# Substitutions in a nanobody directed at a Diaphorobacter Rieske protein

The target is a Rieske (2Fe-2S) protein from Diaphorobacter, or possibly one domain of it: MSDASTCPLSSLPSSSPSSPSSCLRAGRAADLAPGGRKLVFREGAEAILVMNIDGRFYALDNSCPHAGASIASGSCEGHSLSCPAHGLTFDVRSGQCTASPNLRIRTHDAQVTDGELIIRPNEP

The starting binder is a nanobody (VHH) of 125 residues: QVQLQESGGGLVQAGGSLRLSCAASGRSISYFAMGWFRQAPGKEREFVAAISWSGGSTKYVDSVKGRFTISRDNSKNTVYLEMNSLKPEDTAVYYCGASNWIGGYAGTERYYSYWGQGTQVTVSS

Backbone model:
Amino acid sequence: MSDASTCPLSSLPSSSPSSPSSCLRAGRAADLAPGGRKLVFREGAEAILVMNIDGRFYALDNSCPHAGASIASGSCEGHSLSCPAHGLTFDVRSGQCTASPNLRIRTHDAQVTDGELIIRPNEP
Amino acid sequence: QVQLQESGGGLVQAGGSLRLSCAASGRSISYFAMGWFRQAPGKEREFVAAISWSGGSTKYVDSVKGRFTISRDNSKNTVYLEMNSLKPEDTAVYYCGASNWIGGYAGTERYYSYWGQGTQVTVSS
């Protein structure tokens, strides 16, 4: 039985009493090896693509901003992820499209806490 | 959340064929790699076959290569296992699994987050 889109870990540091942000558990960090990717699903929002690139974790909306196509299977060279539908290339660190300053994929915070990969979505 | 339901199991004579189906609901299987696992009495659940979320790559345990074929039909939200030339050693409960992990993990049980309840396949000699 899979967990809901909540962060029940009591060991997570309190970020702020006034922060409404939720967080998502994305599994053990050791299970997502370098070069690996996974989708993290949310109710009522775009799935989040999580990537391990050279031991660092990145999280971004699984939706190319041009037409909404999934980017999860796109080729990745260094930090440059290419949308498989249209070939647009995005820097996974910033979400910025290399060819167009007006196109961006929303990125999210990915942190490892007690061996667990925790995603904190950024609000629009 | 995706929910998986297997069907198509039953009793068959050695050398016979069965087709298992795994119908998904709640989410499209296009977001998942899909796999079949099986558990014989007194044994751990073992990998049988997997298919990438795009359908472009498949993997099989050696004992079923050439006899079993995994396929997916995303328009019907269903994955299949065609089982031919069945042997008594294929007797097991067969489970469908879905993995939200992309690439490289298809044969490893712990990367499958969603499971069906299983369907019994019994191959008589």

Residues are numbered sequentially along each chain, without an antibody numbering scheme. All structures and binding effects here are computed, and none is measured.

The site on the target runs from Asp31 through a loop (Leu32 to Pro34) into a strand carrying Arg37, Lys38 and Leu39, with Phe41 just beyond. In the starting model, the binder's CDR1 gathers Arg27, Tyr31 and Phe32 around target Phe41, while Trp53 of CDR2 rests on target Leu39 and Ala72. In CDR3, Asn100 and Ile102 form backbone hydrogen bonds with the target strand, and Trp101, Arg110 and Tyr111 meet target Asp31. Each mutant is built on and compared with the current lead, initially this design.

## R110Y

With R110Y, the modelled complex seems about as tightly bound, and the current lead stays. Binder Arg110 forms a salt bridge with target Asp31 but lies near the like-charged target Arg28. Tyrosine avoids that repulsion and hydrogen-bonds to Asp31, while binder Tyr105 and Tyr111 lose their bonds to the target backbone. Gains and losses may cancel.

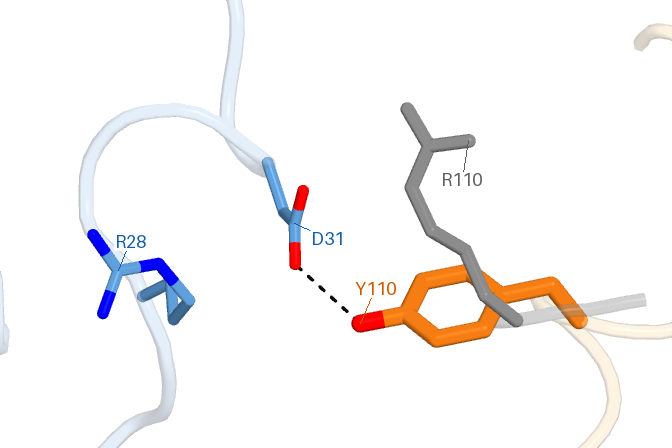
R110Y beside target Arg28 and Asp31, with the old side chain in gray, the new one in orange and target residues in blue. In every panel, a dashed line is a polar contact in that particular model; some don't hold up in repeat predictions, and the text doesn't count them.

## Y31W + I102R + Y114V

In this model, Y31W + I102R + Y114V appears to leave the nanobody worse at binding, and it is set aside. In the current lead, Tyr31 covers target Leu39 and Phe41, Ile102 lies against target Arg37 and Ala72, and Tyr114 is peripheral. The mutant cannot be placed reliably. An arginine facing Arg37 could be repelled, but the three effects are not separable.

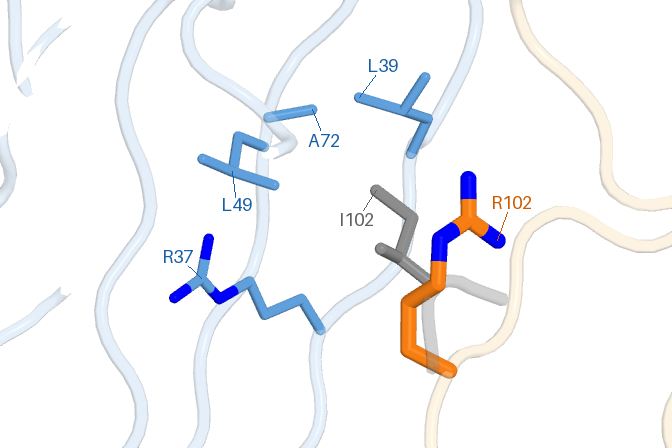
I102R laid onto the earlier pose, near target Arg37, Leu39, Leu49 and Ala72.

## Y31G + Y105V

The next mutant is Y31G + Y105V. Its predicted binding is diminished, so it is not kept. Glycine removes the ring that covers target Leu39 and Phe41, and valine replaces a tyrosine bonded to the backbone of target Ala33. Either loss could matter, and no dependable structure emerges to distinguish them.

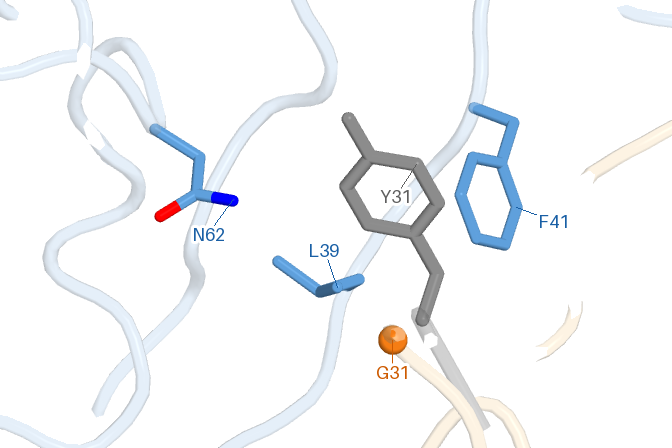
Y31G superimposed on the earlier pose, with target Leu39, Phe41 and Asn62.

## G104Q

G104Q, in short, is predicted to bind better, and it becomes the current lead. Neither glycine nor glutamine at this CDR3 position holds a stable contact with the target. Elsewhere, binder Tyr105 loses its bond to target Ala33, and binder Tyr111 its packing against target Asp31. The contacts do not explain the gain.

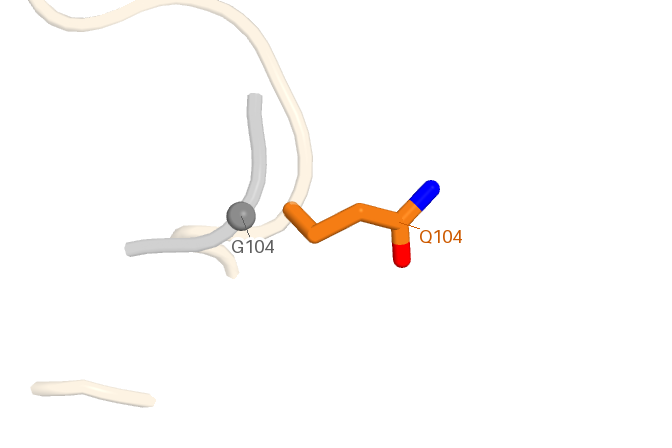
G104Q, with no target residue near enough to draw.

## S99E + I102V + Y111F

Predicted affinity for S99E + I102V + Y111F is severely compromised, and the mutant is dropped. Binder Ser99 has no lasting target contact, valine shortens the side chain lying on target Arg37, and phenylalanine lacks the hydroxyl with which Tyr111 probably bonds to the backbone of target Asp31. The binding mode becomes uncertain, and no single substitution can be blamed.

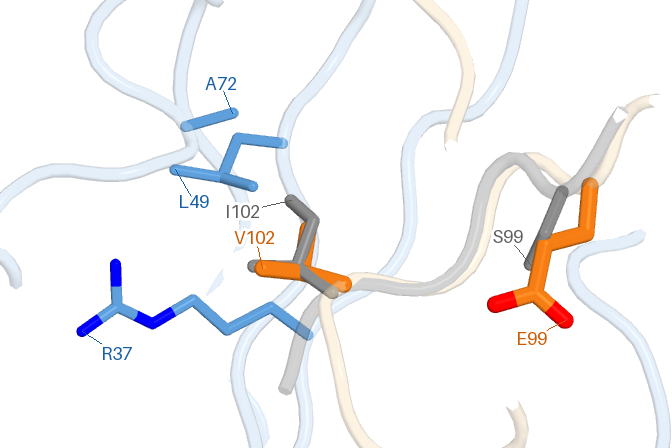
I102V and S99E with target Arg37, Leu49 and Ala72.

## Y111L

For Y111L, computed affinity falls far below that of the current lead, which is retained. Binder Tyr111 hydrogen-bonds to the backbone of target Asp31, and with leucine no convincing complex forms. In this background, the tyrosine may help hold CDR3 in position.

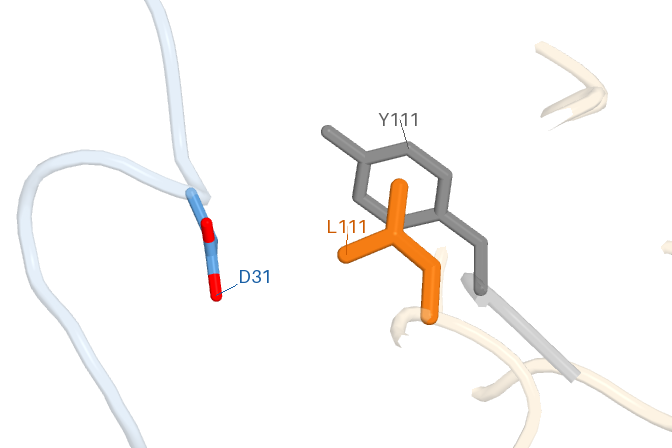
Y111L next to target Asp31.

## W53L + N100E + Y111L

With W53L + N100E + Y111L, the modelled complex seems far more tightly bound, and all three substitutions are carried forward. Binder Glu100 keeps the backbone pairing with target Leu39, gives up the asparagine's additional hydrogen bond and now lies against target Lys38, whose positive charge plausibly suits a carboxylate. Binder Leu111 rests on target Asp31, and binder Tyr105 gains bonds to the backbone of target Asp31 and Ala33, although binder Ile102 leaves target Ala72. Position 53 only grazes the target before and after.

Since Y111L alone is strongly unfavorable, the gain must depend on one or both of its partners. A substitution's effect can change with its background.

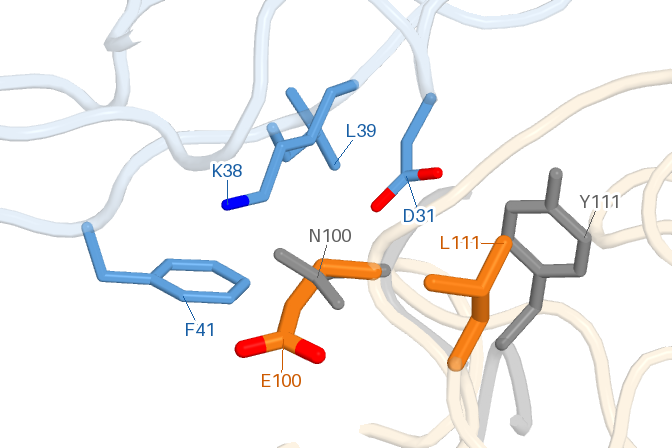
N100E and Y111L with target Asp31, Lys38, Leu39 and Phe41.

## R27G + Y31F + S54N

R27G + Y31F + S54N appears to make a poorer binder in the model and is not adopted. Binder Phe31 still covers target Leu39 and Phe41, and position 54 still only brushes target Ser73. Gly27, however, loses the arginine's contact with Phe41, which is the likeliest cause.

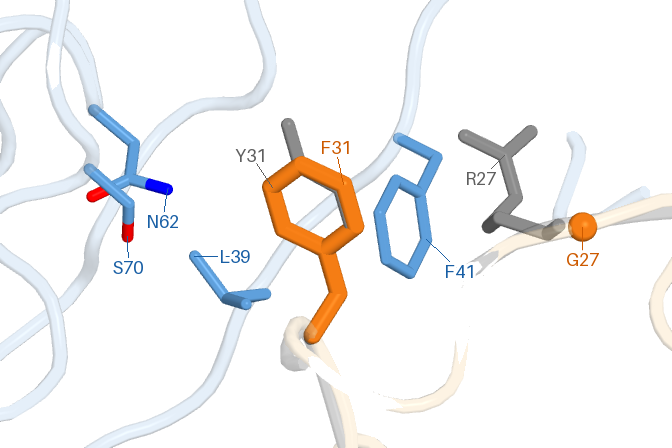
Y31F and R27G with target Leu39, Phe41, Asn62 and Ser70.

## F32E + E100Y + L111I

Here F32E + E100Y + L111I is examined. Predicted binding is greatly diminished, and the current lead stands. The mutant puts a charge where binder Phe32 meets target Phe41, removes the acid beside target Lys38 and reshapes the side chain on target Asp31. Without a trustworthy structure, their shares remain unknown.

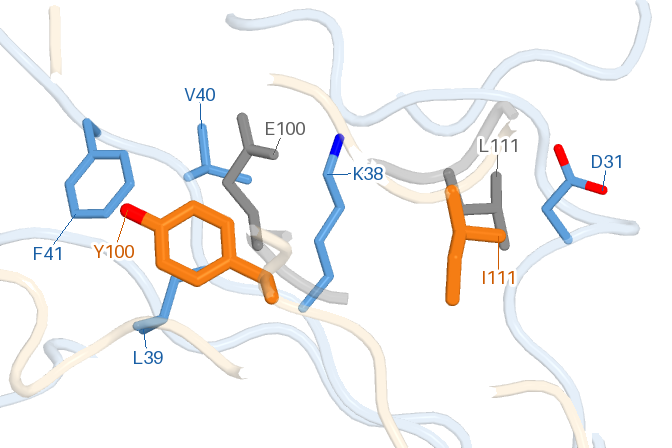
E100Y and L111I laid onto the earlier pose, with target Asp31 and Lys38 through Phe41.

## F32I

The verdict on F32I is far worse predicted binding, so it is discarded. Binder Phe32 lies against target Phe41, whereas the isoleucine mutant finds no well-defined placement. Hydrophobicity alone therefore seems insufficient, and a β-branched side chain may fit poorly where a flat ring sat.

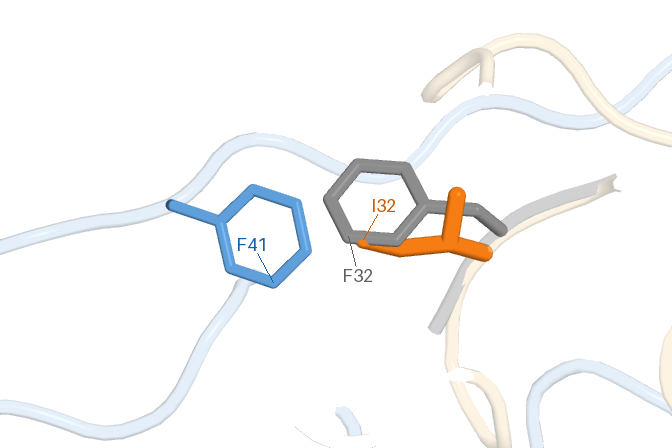
F32I beside target Phe41.

## Y105N

Expected affinity for Y105N is essentially unaltered, and the current lead keeps its tyrosine. Binder Tyr105 bonds to the backbone of target Asp31 and Ala33 and touches target Leu32 and Gly36, while asparagine sustains none of these contacts. Their loss costs surprisingly little, perhaps because water can satisfy the exposed backbone equally well.

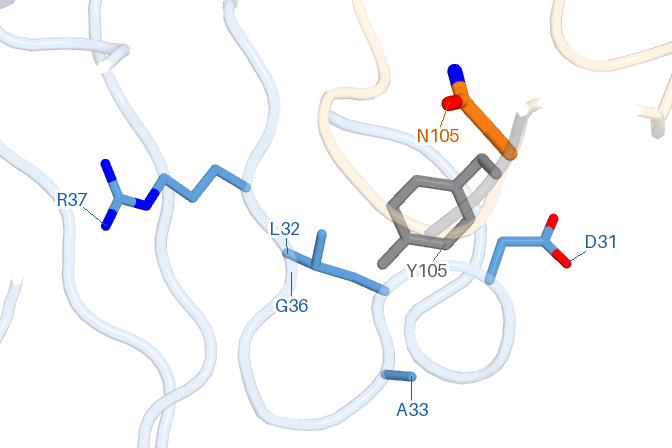
Y105N with target Asp31, Leu32, Ala33, Gly36 and Arg37.

## F32E + L53E + Y105R

For F32E + L53E + Y105R, predicted affinity is much lower than in the current lead, and none of the three is kept. The mutant has no reliable bound arrangement. Binder Leu53 is marginal to the interface and Tyr105 tolerates asparagine, so suspicion falls on losing the ring against target Phe41, though the other new charges may contribute.

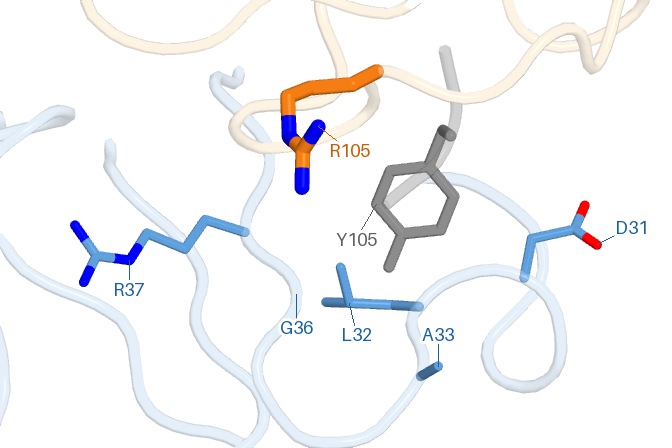
Y105R superimposed on the earlier pose, near target Asp31, Leu32, Ala33, Gly36 and Arg37.

## R27S

With R27S, the modelled complex seems more loosely bound, and arginine stays. Serine fails to maintain the contact with target Phe41, and binder Leu111 also slips off target Asp31. Together with the mutant containing R27G, this suggests that position 27 needs a side chain long enough to reach the ring.

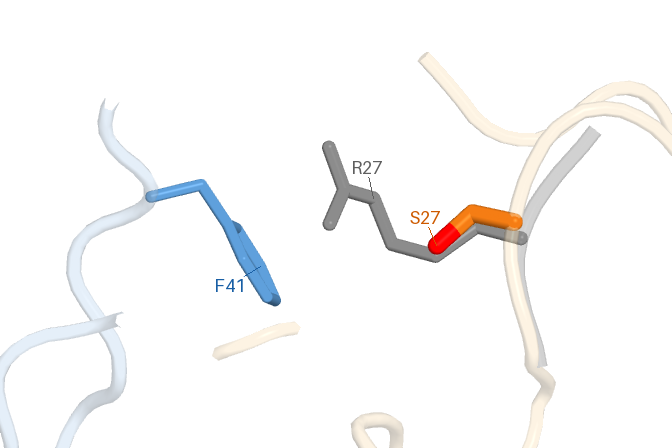
R27S beside target Phe41.

## A33E + A106K

In this model, A33E + A106K appears to improve binding, and the pair joins the current lead. Neither binder position, 33 in CDR1 or 106 in CDR3, makes a persistent target contact before or after. Binder Gln104, however, gains a hydrogen bond to the backbone of target Pro34. An indirect effect on loop shape is possible, but neither substitution can be credited alone.

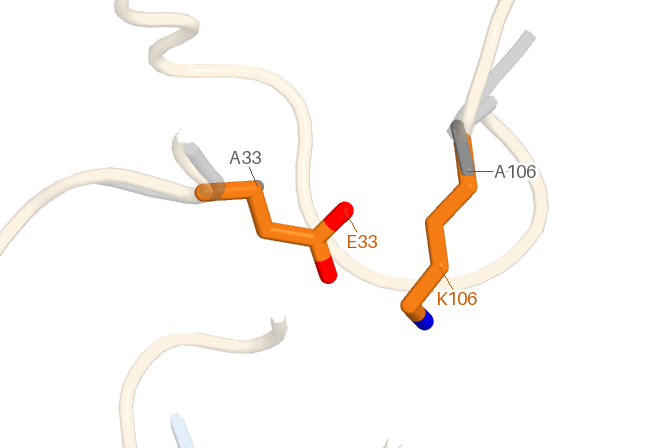
Binder substitutions A33E and A106K, with no target residue within drawing distance.

## R110E

The substitution considered here is R110E. It sharply diminishes predicted binding and is rejected. The salt bridge to target Asp31 disappears, as does the bond from binder Gln104 to target Pro34. Since tyrosine is tolerated here in the starting background, the penalty may come from placing an acid near Asp31 and losing contact with it altogether.

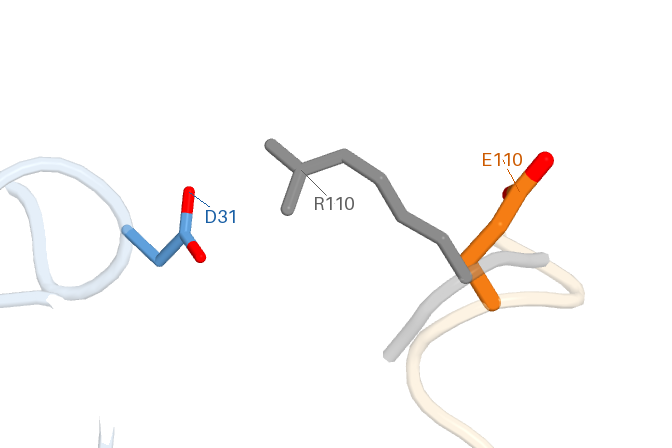
R110E near target Asp31.

## Y31N + F32M + E100S

Y31N + F32M + E100S, in brief, is expected to bind worse and is not carried forward. Binder Asn31 and Met32 both still touch target Phe41, and Ser100 preserves the backbone pairing with target Leu39. New hydrogen bonds even join Asn31 to target Ser70 and Ser100 to target Lys38. These apparently do not repay the combined loss of two aromatic rings and a negative charge.

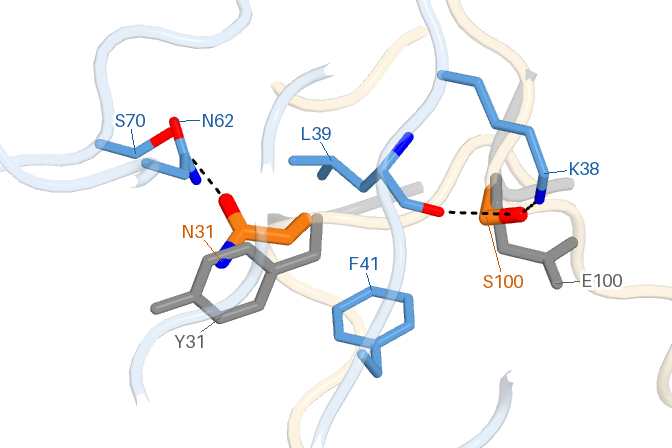
E100S and Y31N with target Lys38, Leu39, Phe41, Asn62 and Ser70.

## The resulting design and the target's preferences

The best design combines G104Q, W53L + N100E + Y111L and A33E + A106K. It is predicted to bind far better than the starting nanobody, with a confidently modelled interface.

Its sequence is: QVQLQESGGGLVQAGGSLRLSCAASGRSISYFEMGWFRQAPGKEREFVAAISLSGGSTKYVDSVKGRFTISRDNSKNTVYLEMNSLKPEDTAVYYCGASEWIGQYKGTERLYSYWGQGTQVTVSS

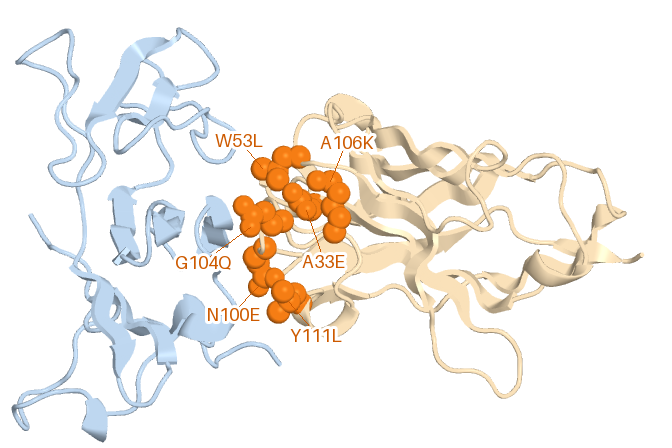
The whole final complex, with the target in pale blue, the binder in pale orange and side chains that differ from the start as orange spheres.

Around target Leu39 and Phe41, the predictions favor large CDR1 side chains: a long Arg27, an aromatic residue at 31 and, most clearly, Phe32. Along the target strand, they favor backbone pairing through binder positions 100 and 102, with glutamate beside target Lys38 and isoleucine against target Arg37 and Leu39. The preferences at 31, 100 and 102 rest only on combined substitutions, and binder Trp101, which spans target Asp31, Leu32 and Lys38, is never varied.

At target Asp31, the predictions favor a salt-bridge or hydrogen-bond partner at binder position 110. Binder Tyr105 is replaceable by asparagine despite its contacts, while positions with little direct contact can still bring gains. The models argue against small residues at 27, isoleucine or an acid at 32, an acid at 110, and leucine at 111 without its accompanying substitutions.